# Side-chain swaps in a minibinder for SecB

The target is the SecB chaperone from Micromonosporaceae.

Target sequence: MKVPDDIDLYAAQQAAARVAARAEIRDVRLFGSSVELDHFPTTGSRLKWSLDTDVAVEREEDDSAFILRSRYSLVVAEATEVLPDTDDAGAETDDGDDEGSIADISFEFAALFHLEMRDGDDPVNDAELQAFAFTTGQFALYPFAREYVYDVTGRLGLPPLTVGVLQLPVRRDS

Starting binder sequence: SRQESKRTLRNLADEMEEAVKEFKKVNPKLAKRLKDLKDTAEEAADSDDTERELKKKVALIELQFVIFKAKLAYEIAFH

Backbone model:
Amino acid sequence: MKVPDDIDLYAAQQAAARVAARAEIRDVRLFGSSVELDHFPTTGSRLKWSLDTDVAVEREEDDSAFILRSRYSLVVAEATEVLPDTDDAGAETDDGDDEGSIADISFEFAALFHLEMRDGDDPVNDAELQAFAFTTGQFALYPFAREYVYDVTGRLGLPPLTVGVLQLPVRRDS
Amino acid sequence: SRQESKRTLRNLADEMEEAVKEFKKVNPKLAKRLKDLKDTAEEAADSDDTERELKKKVALIELQFVIFKAKLAYEIAFH
Repeated sequence: MKVPDDIDLYAAQQAAARVAARAEIRDVRLFGSSVELDHFPTTGSRLKWSLDTDVAVEREEDDSAFILRSRYSLVVAEATEVLPDTDDAGAETDDGDDEGSIADISFEFAALFHLEMRDGDDPVNDAELQAFAFTTGQFALYPFAREYVYDVTGRLGLPPLTVGVLQLPVRRDS
Repeated sequence: SRQESKRTLRNLADEMEEAVKEFKKVNPKLAKRLKDLKDTAEEAADSDDTERELKKKVALIELQFVIFKAKLAYEIAFH
């Protein structure tokens, strides 16, 4: 969910940090996966990829735990001269063809956290959990995703794809 | 590769050692816990684990370190 522009970023960072200060990891699991290879790869072709991430939190009934879920959608394509720039959305509109696309990999990891509350603490509320998911949670499960993508692309016979650290680019050009 | 995973673990341990210095000033109990994680990373780097086992340990240790870095940011902002 998008964060409104009028939200106090300082308060959101404080809310996320309050959760992080009390969060203890109990378990991490792969909850689901779908892997499709659409075409035999062309020898020597260059590969490109895009990764979408969607993060959510779910509170457990007793308020002592929450689950952070990260869903990843990875599309791998072969580079072609037919795919021009990103501004040519009309050329890529709904003709149903995935030209250049070679693999579609969707998966979800979930982490179970325990909240270690201290004496005198107010309970963590849902807004604080959402702030945690939006900030820390965006990156928390990425190491598991990176390992999984490396394994799966290797299983598909593609060059093992190592997705980089999911952080802001140094150049800020995207 | 197995060597890349070991290198990653050692680099993580180095980063954690620097963070331990910052944590000691604001929360010695958490500093000790982070030092234990650093020691775990070093033990994994020196182990006989397979590449697959090492990659899983790298992912778990990286996740734990992300959480510790968020804890450190909180301590700095409020202490």

Nothing here was measured: every structure and outcome is a computed prediction.

## 1. K71R

The binder's K71, on its third helix, forms a salt bridge with target E24 and hydrogen-bonds to the backbone of A20, A21 and A23. Can arginine do the same job in K71R?

The candidate ranks worse than the starting design, which remains the parent sequence. No reliable bound arrangement emerges. The charge is preserved, so shape is the likely problem: arginine's broad, flat tip may not fit where lysine's compact one does.

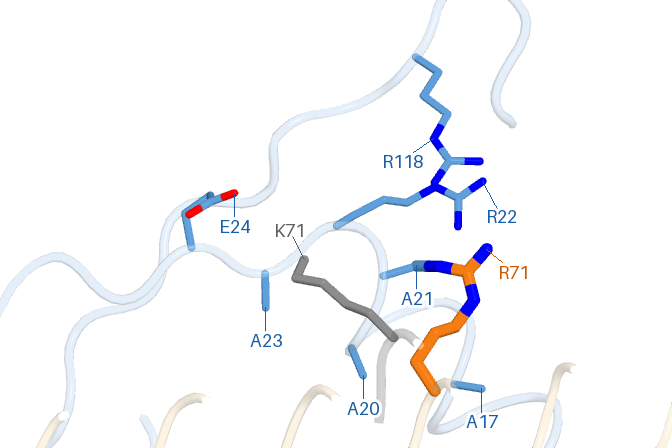
K71R near target A20, A21, A23 and E24, with the old side chain gray, the new one orange and target residues blue. Only one of the repeated predictions is pictured each time, with dashes for its possible hydrogen bonds; the text goes by what most predictions agree on, which may be fewer bonds.

## 2. V58I

Binder V58 only grazes target R146. What does an extra carbon do in V58I?

The ranking is about level, and the parent sequence stays. I58 also just grazes R146, while binder K55 loses its packing against target E147. Position 58 seems too peripheral for this small addition to matter.

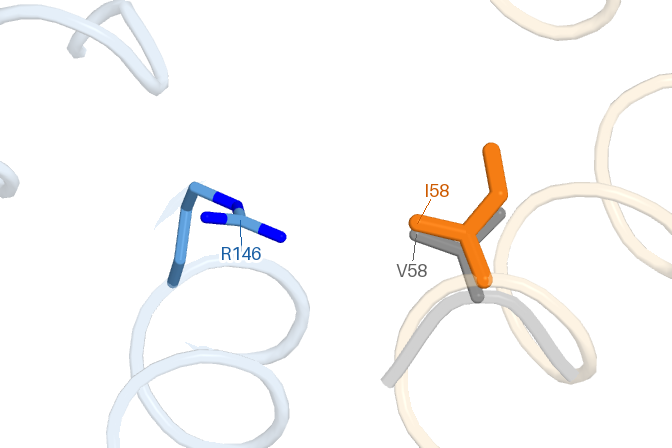
V58I beside target R146.

## 3. A59F

The binder's small A59 rests against target P143 and F144. How does an aromatic ring fare there in A59F?

It ranks far worse and is dropped. The binder can no longer be placed with confidence. Alanine probably fills the available space already, so a ring would push the helices apart.

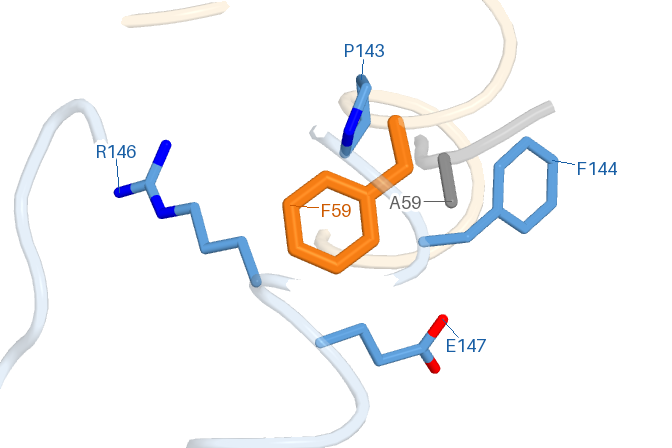
A59F with target P143, F144, R146 and E147.

## 4. E62R

Binder E62 lies against target P143 and makes a salt bridge with R146. What happens when E62R reverses its charge?

This swap ranks far worse and is not kept. There is no dependable structure to inspect, but it plausibly turns an attraction to R146 into a repulsion.

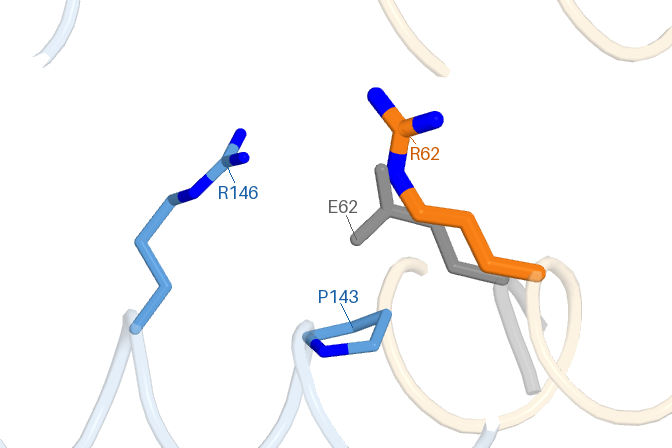
E62R beside target P143 and R146.

## 5. E62M+Y74E

Binder E62 pairs with target R146, while binder Y74 lies across target A17, R18 and A21. What comes of E62M+Y74E, which removes a negative charge at one site and adds one at the other?

The pair ranks far worse, leaving the parent sequence in place. The bound arrangement is uncertain. Losing the salt bridge, the tyrosine's packing or both could be responsible, and this candidate cannot separate them.

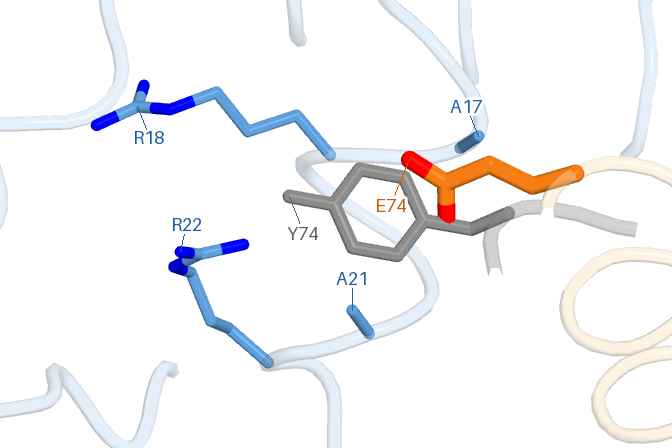
Y74E with target A17, R18, A21 and R22.

## 6. E51V+V58Y

Binder E51 brushes target Y150, and binder V58 brushes target R146. How do these marginal sites respond to E51V+V58Y?

Together the swaps rank worse and are discarded. V51 has no consistent partner on the target, and Y58, despite its size, still only skims R146. These small contact changes do not explain the decline.

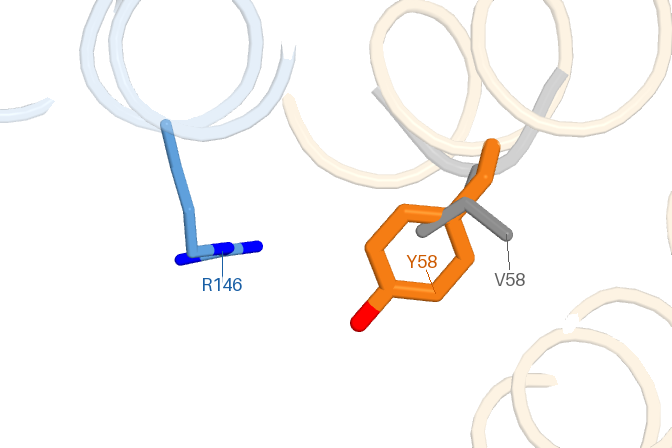
V58Y beside target R146.

## 7. E62L

Binder E62 offers both a carbon chain to target P143 and a charge to R146. Is a purely hydrophobic side chain enough in E62L?

The candidate ranks worse and is set aside, with no trustworthy placement on the target. Arginine, leucine and, in a pair, methionine have all accompanied a decline here, suggesting that the negative charge is what matters.

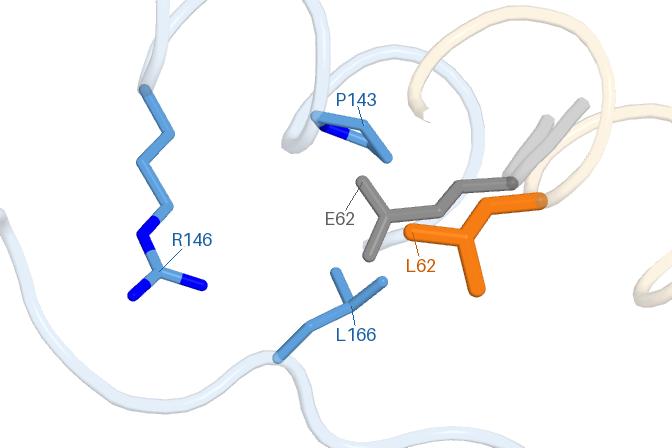
E62L with target P143, R146 and L166.

## 8. L60R+F78N

Binder L60 leans on target F144, and binder F78 on target Q14. What follows when L60R+F78N makes both hydrophobic residues polar?

The result ranks better and becomes the parent sequence. R60 lightly touches target V28 and F144, and N78 has no lasting contact. Elsewhere, binder V66 now meets target A140, and binder Y74 hydrogen-bonds to target R22. The helix may be settling more favorably, though neither swap can be credited alone.

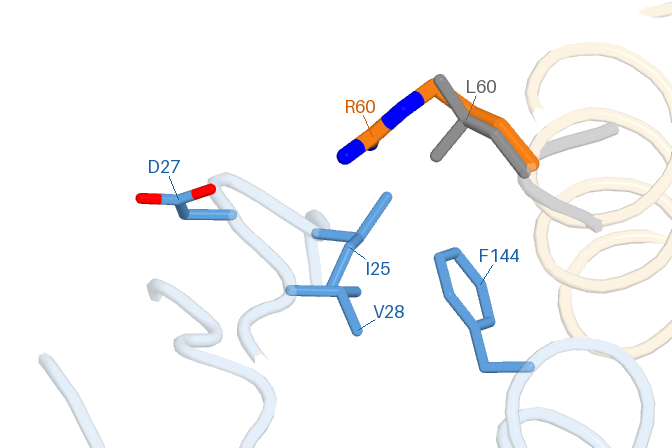
L60R among target I25, D27, V28 and F144.

## 9. A70T

Binder A70 is just within reach of target A17, A20 and T136. What does A70T achieve by adding a methyl and a hydroxyl?

It ranks far worse, so alanine stays. T70 presses against A17 and A20 and hydrogen-bonds to T136. However, binder V66 loses its packing with target A140, and binder K71 gives up its hydrogen bond to the A20 backbone while gaining packing against target A20 and A21. The branched side chain may act as a wedge, making contacts at its neighbors' expense.

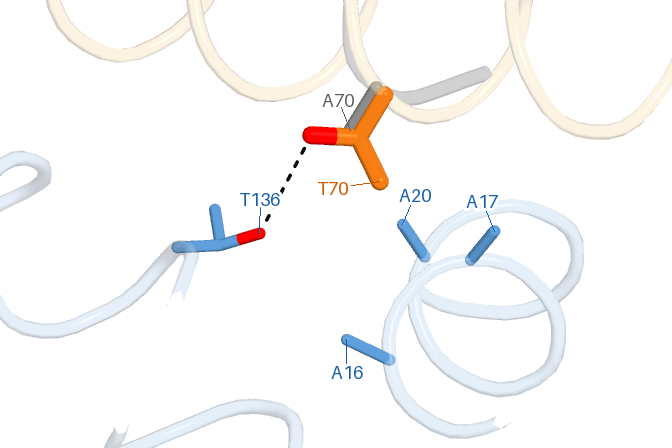
A70T with target A16, A17, A20 and T136.

## 10. K55R

Binder K55 rests on target Y150. Does it matter which positive residue sits there, as K55R tests?

It does: the candidate ranks far better and takes over as the parent sequence. R55 lies against target E147 and Y150 and forms salt bridges with E147 and D151. Arginine's longer reach and broad tip probably let it engage both acidic groups while staying on the ring. The same exchange ranks worse at binder position 71, so a conservative swap must be judged by its surroundings.

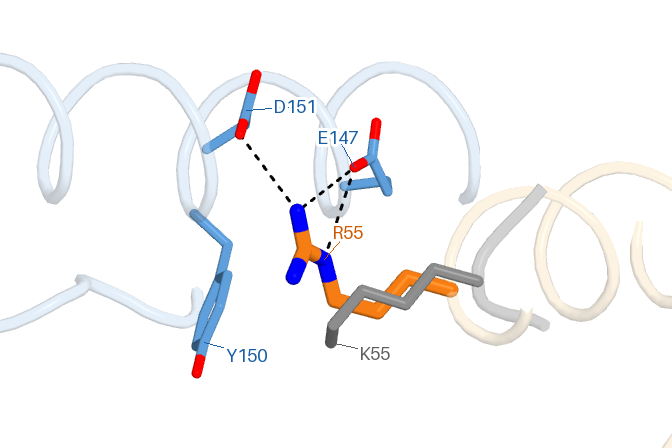
K55R with target E147, Y150 and D151.

## 11. V66E+E75D

Binder V66 sits against target F139 and A140, and binder E75 forms a salt bridge with target R118. How does V66E+E75D fare, charging the first and shortening the second?

Ranking far worse, it is not carried forward. E66 still meets F139 and A140, but D75 has no stable target contact. A charge on a nonpolar patch is probably costly, and aspartate may be too short to reach R118. Either could drive the result.

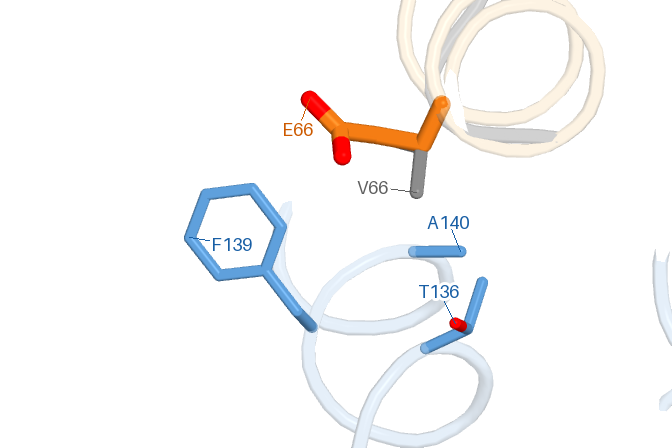
V66E near target T136, F139 and A140.

## 12. L63S

Binder L63 nestles among target I25, A140 and F144. What happens when L63S puts a small polar residue in this hydrophobic setting?

The swap ranks better and joins the parent sequence. S63 gives up the packing with I25, keeps F144 and hydrogen-bonds to the backbone of A140. The gain could come from that bond, from relief of crowding, or from both.

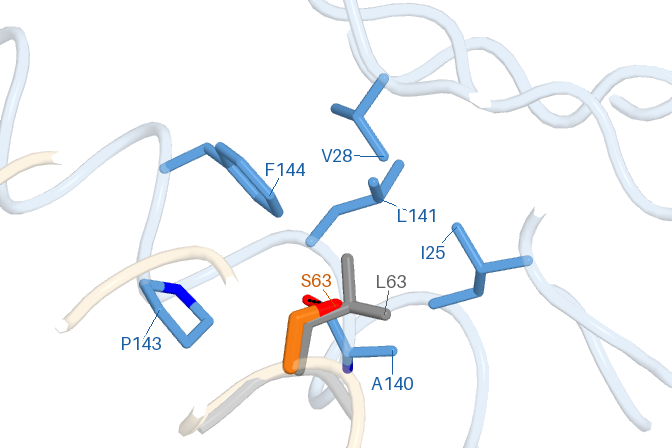
L63S among target I25, A140, P143 and F144.

## 13. S63G+Y74E

Binder S63 bonds to the backbone of target A140 and touches F144. Binder Y74 covers target A17, R18 and A21 and hydrogen-bonds to R22. What is the effect of replacing both in S63G+Y74E?

The candidate ranks about the same, and the parent sequence is retained. G63 only skims target I25, A140 and P143, E74 keeps A17 and A21, and binder E75 loses its salt bridge to target R118. Unless the swaps offset each other, smallness may matter more than the hydrogen bond at position 63. The result also points toward E62M as the likelier problem in candidate 5, although the background differs.

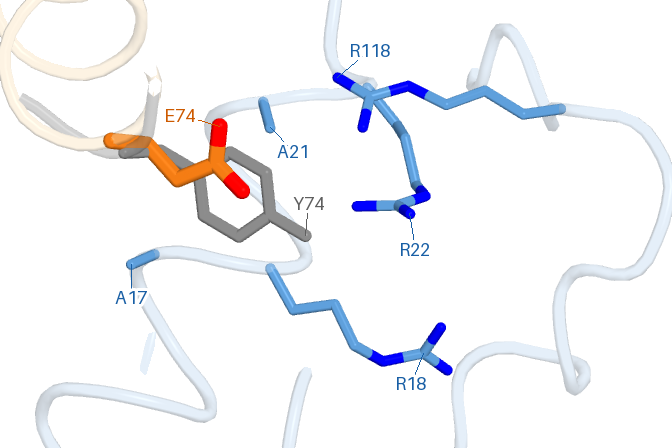
Y74E with target A17, R18, A21, R22 and R118.

## 14. Y74A

Y74A removes the binder side chain that spans target A17, R18 and A21 and bonds to R22. How much depends on it?

Apparently little, as the ranking is essentially unchanged and the parent sequence keeps its tyrosine. A74 contacts only A17, and binder I67 loses its packing against target F132. A residue can look well connected yet seem to add little to predicted binding.

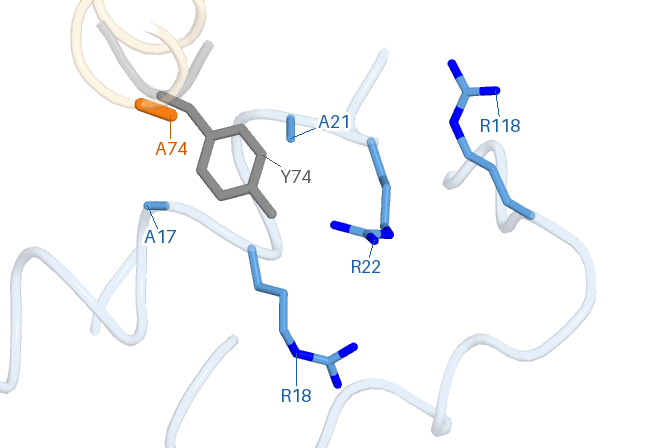
Y74A with target A17, R18, A21 and R22.

## 15. V66I

Binder V66 occupies the patch formed by target F139 and A140. What does a slightly larger hydrophobic residue bring in V66I?

It ranks roughly level and is not adopted. I66 keeps both contacts and also reaches target P143. The patch seems to accept either branched nonpolar residue, with no clear reward for the extra contact.

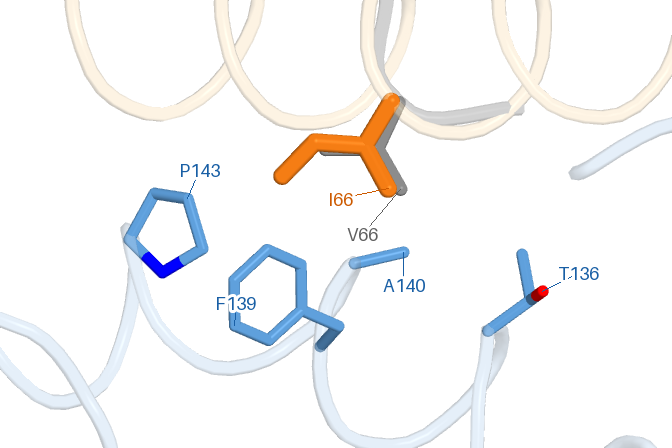
V66I near target T136, F139, A140 and P143.

## 16. R52E+A59L

Binder R52 makes a salt bridge with target D151, and binder A59 fits against target P143 and F144. Where does R52E+A59L land, reversing a charge and adding bulk?

It ranks far worse and is rejected. E52 has no persistent target contact, while L59 meets P143, F144 and E147. Binder R33, R60 and A70 gain contacts with target E116, the R26 backbone and T136, respectively. Meanwhile, binder R55 and S63 lose their packing with target Y150 and F144, and binder Y74 loses its bond to target R22. Crowding at position 59 would agree with A59F, but repulsion from D151 may also contribute.

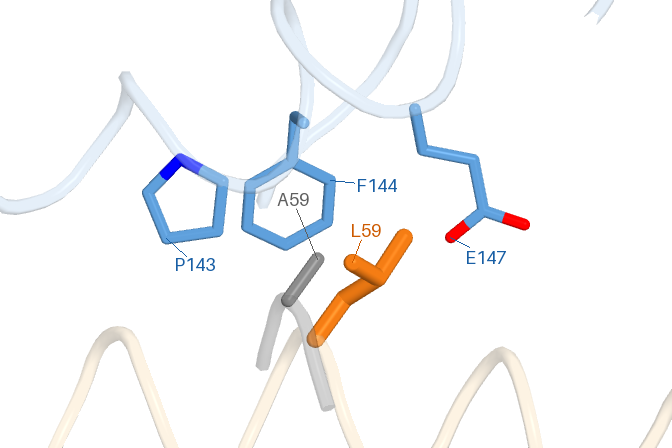
A59L with target P143, F144 and E147.

## The resulting design and its lessons

The best design overall is candidate 12, carrying K55R+L60R+L63S+F78N. It ranks far better than the start, and its interface is predicted with confidence.

Final binder sequence: SRQESKRTLRNLADEMEEAVKEFKKVNPKLAKRLKDLKDTAEEAADSDDTERELRKKVARIESQFVIFKAKLAYEIANH

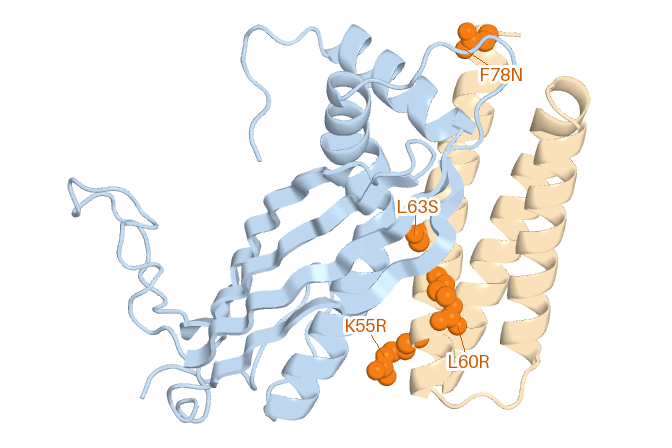
The final complex, with the target pale blue, the binder pale orange and side chains that differ from the start as orange spheres.

The predictions favor a binder whose third helix carries well-matched charges: arginine at 55 for target E147, Y150 and D151, glutamate at 62 for target R146, and lysine at 71 for target E24 and the nearby backbone. Binder R33, R52 and E75 add salt bridges to target E24, D151 and R118, though none is tested alone.

Between these anchors, the predictions favor a close, uncrowded fit. That means alanine at binder positions 59 and 70, a small residue such as serine at 63, and valine or isoleucine at 66. Binder I67, never varied, covers target I25, F132 and A140. Position 74 appears tolerant, and the polar residues at 60 and 78 are supported only as a pair.

The changes to avoid, by these predictions, are added bulk at binder positions 59 or 70, loss of the acid at 62, arginine at 71 and, less certainly, a charge at 66.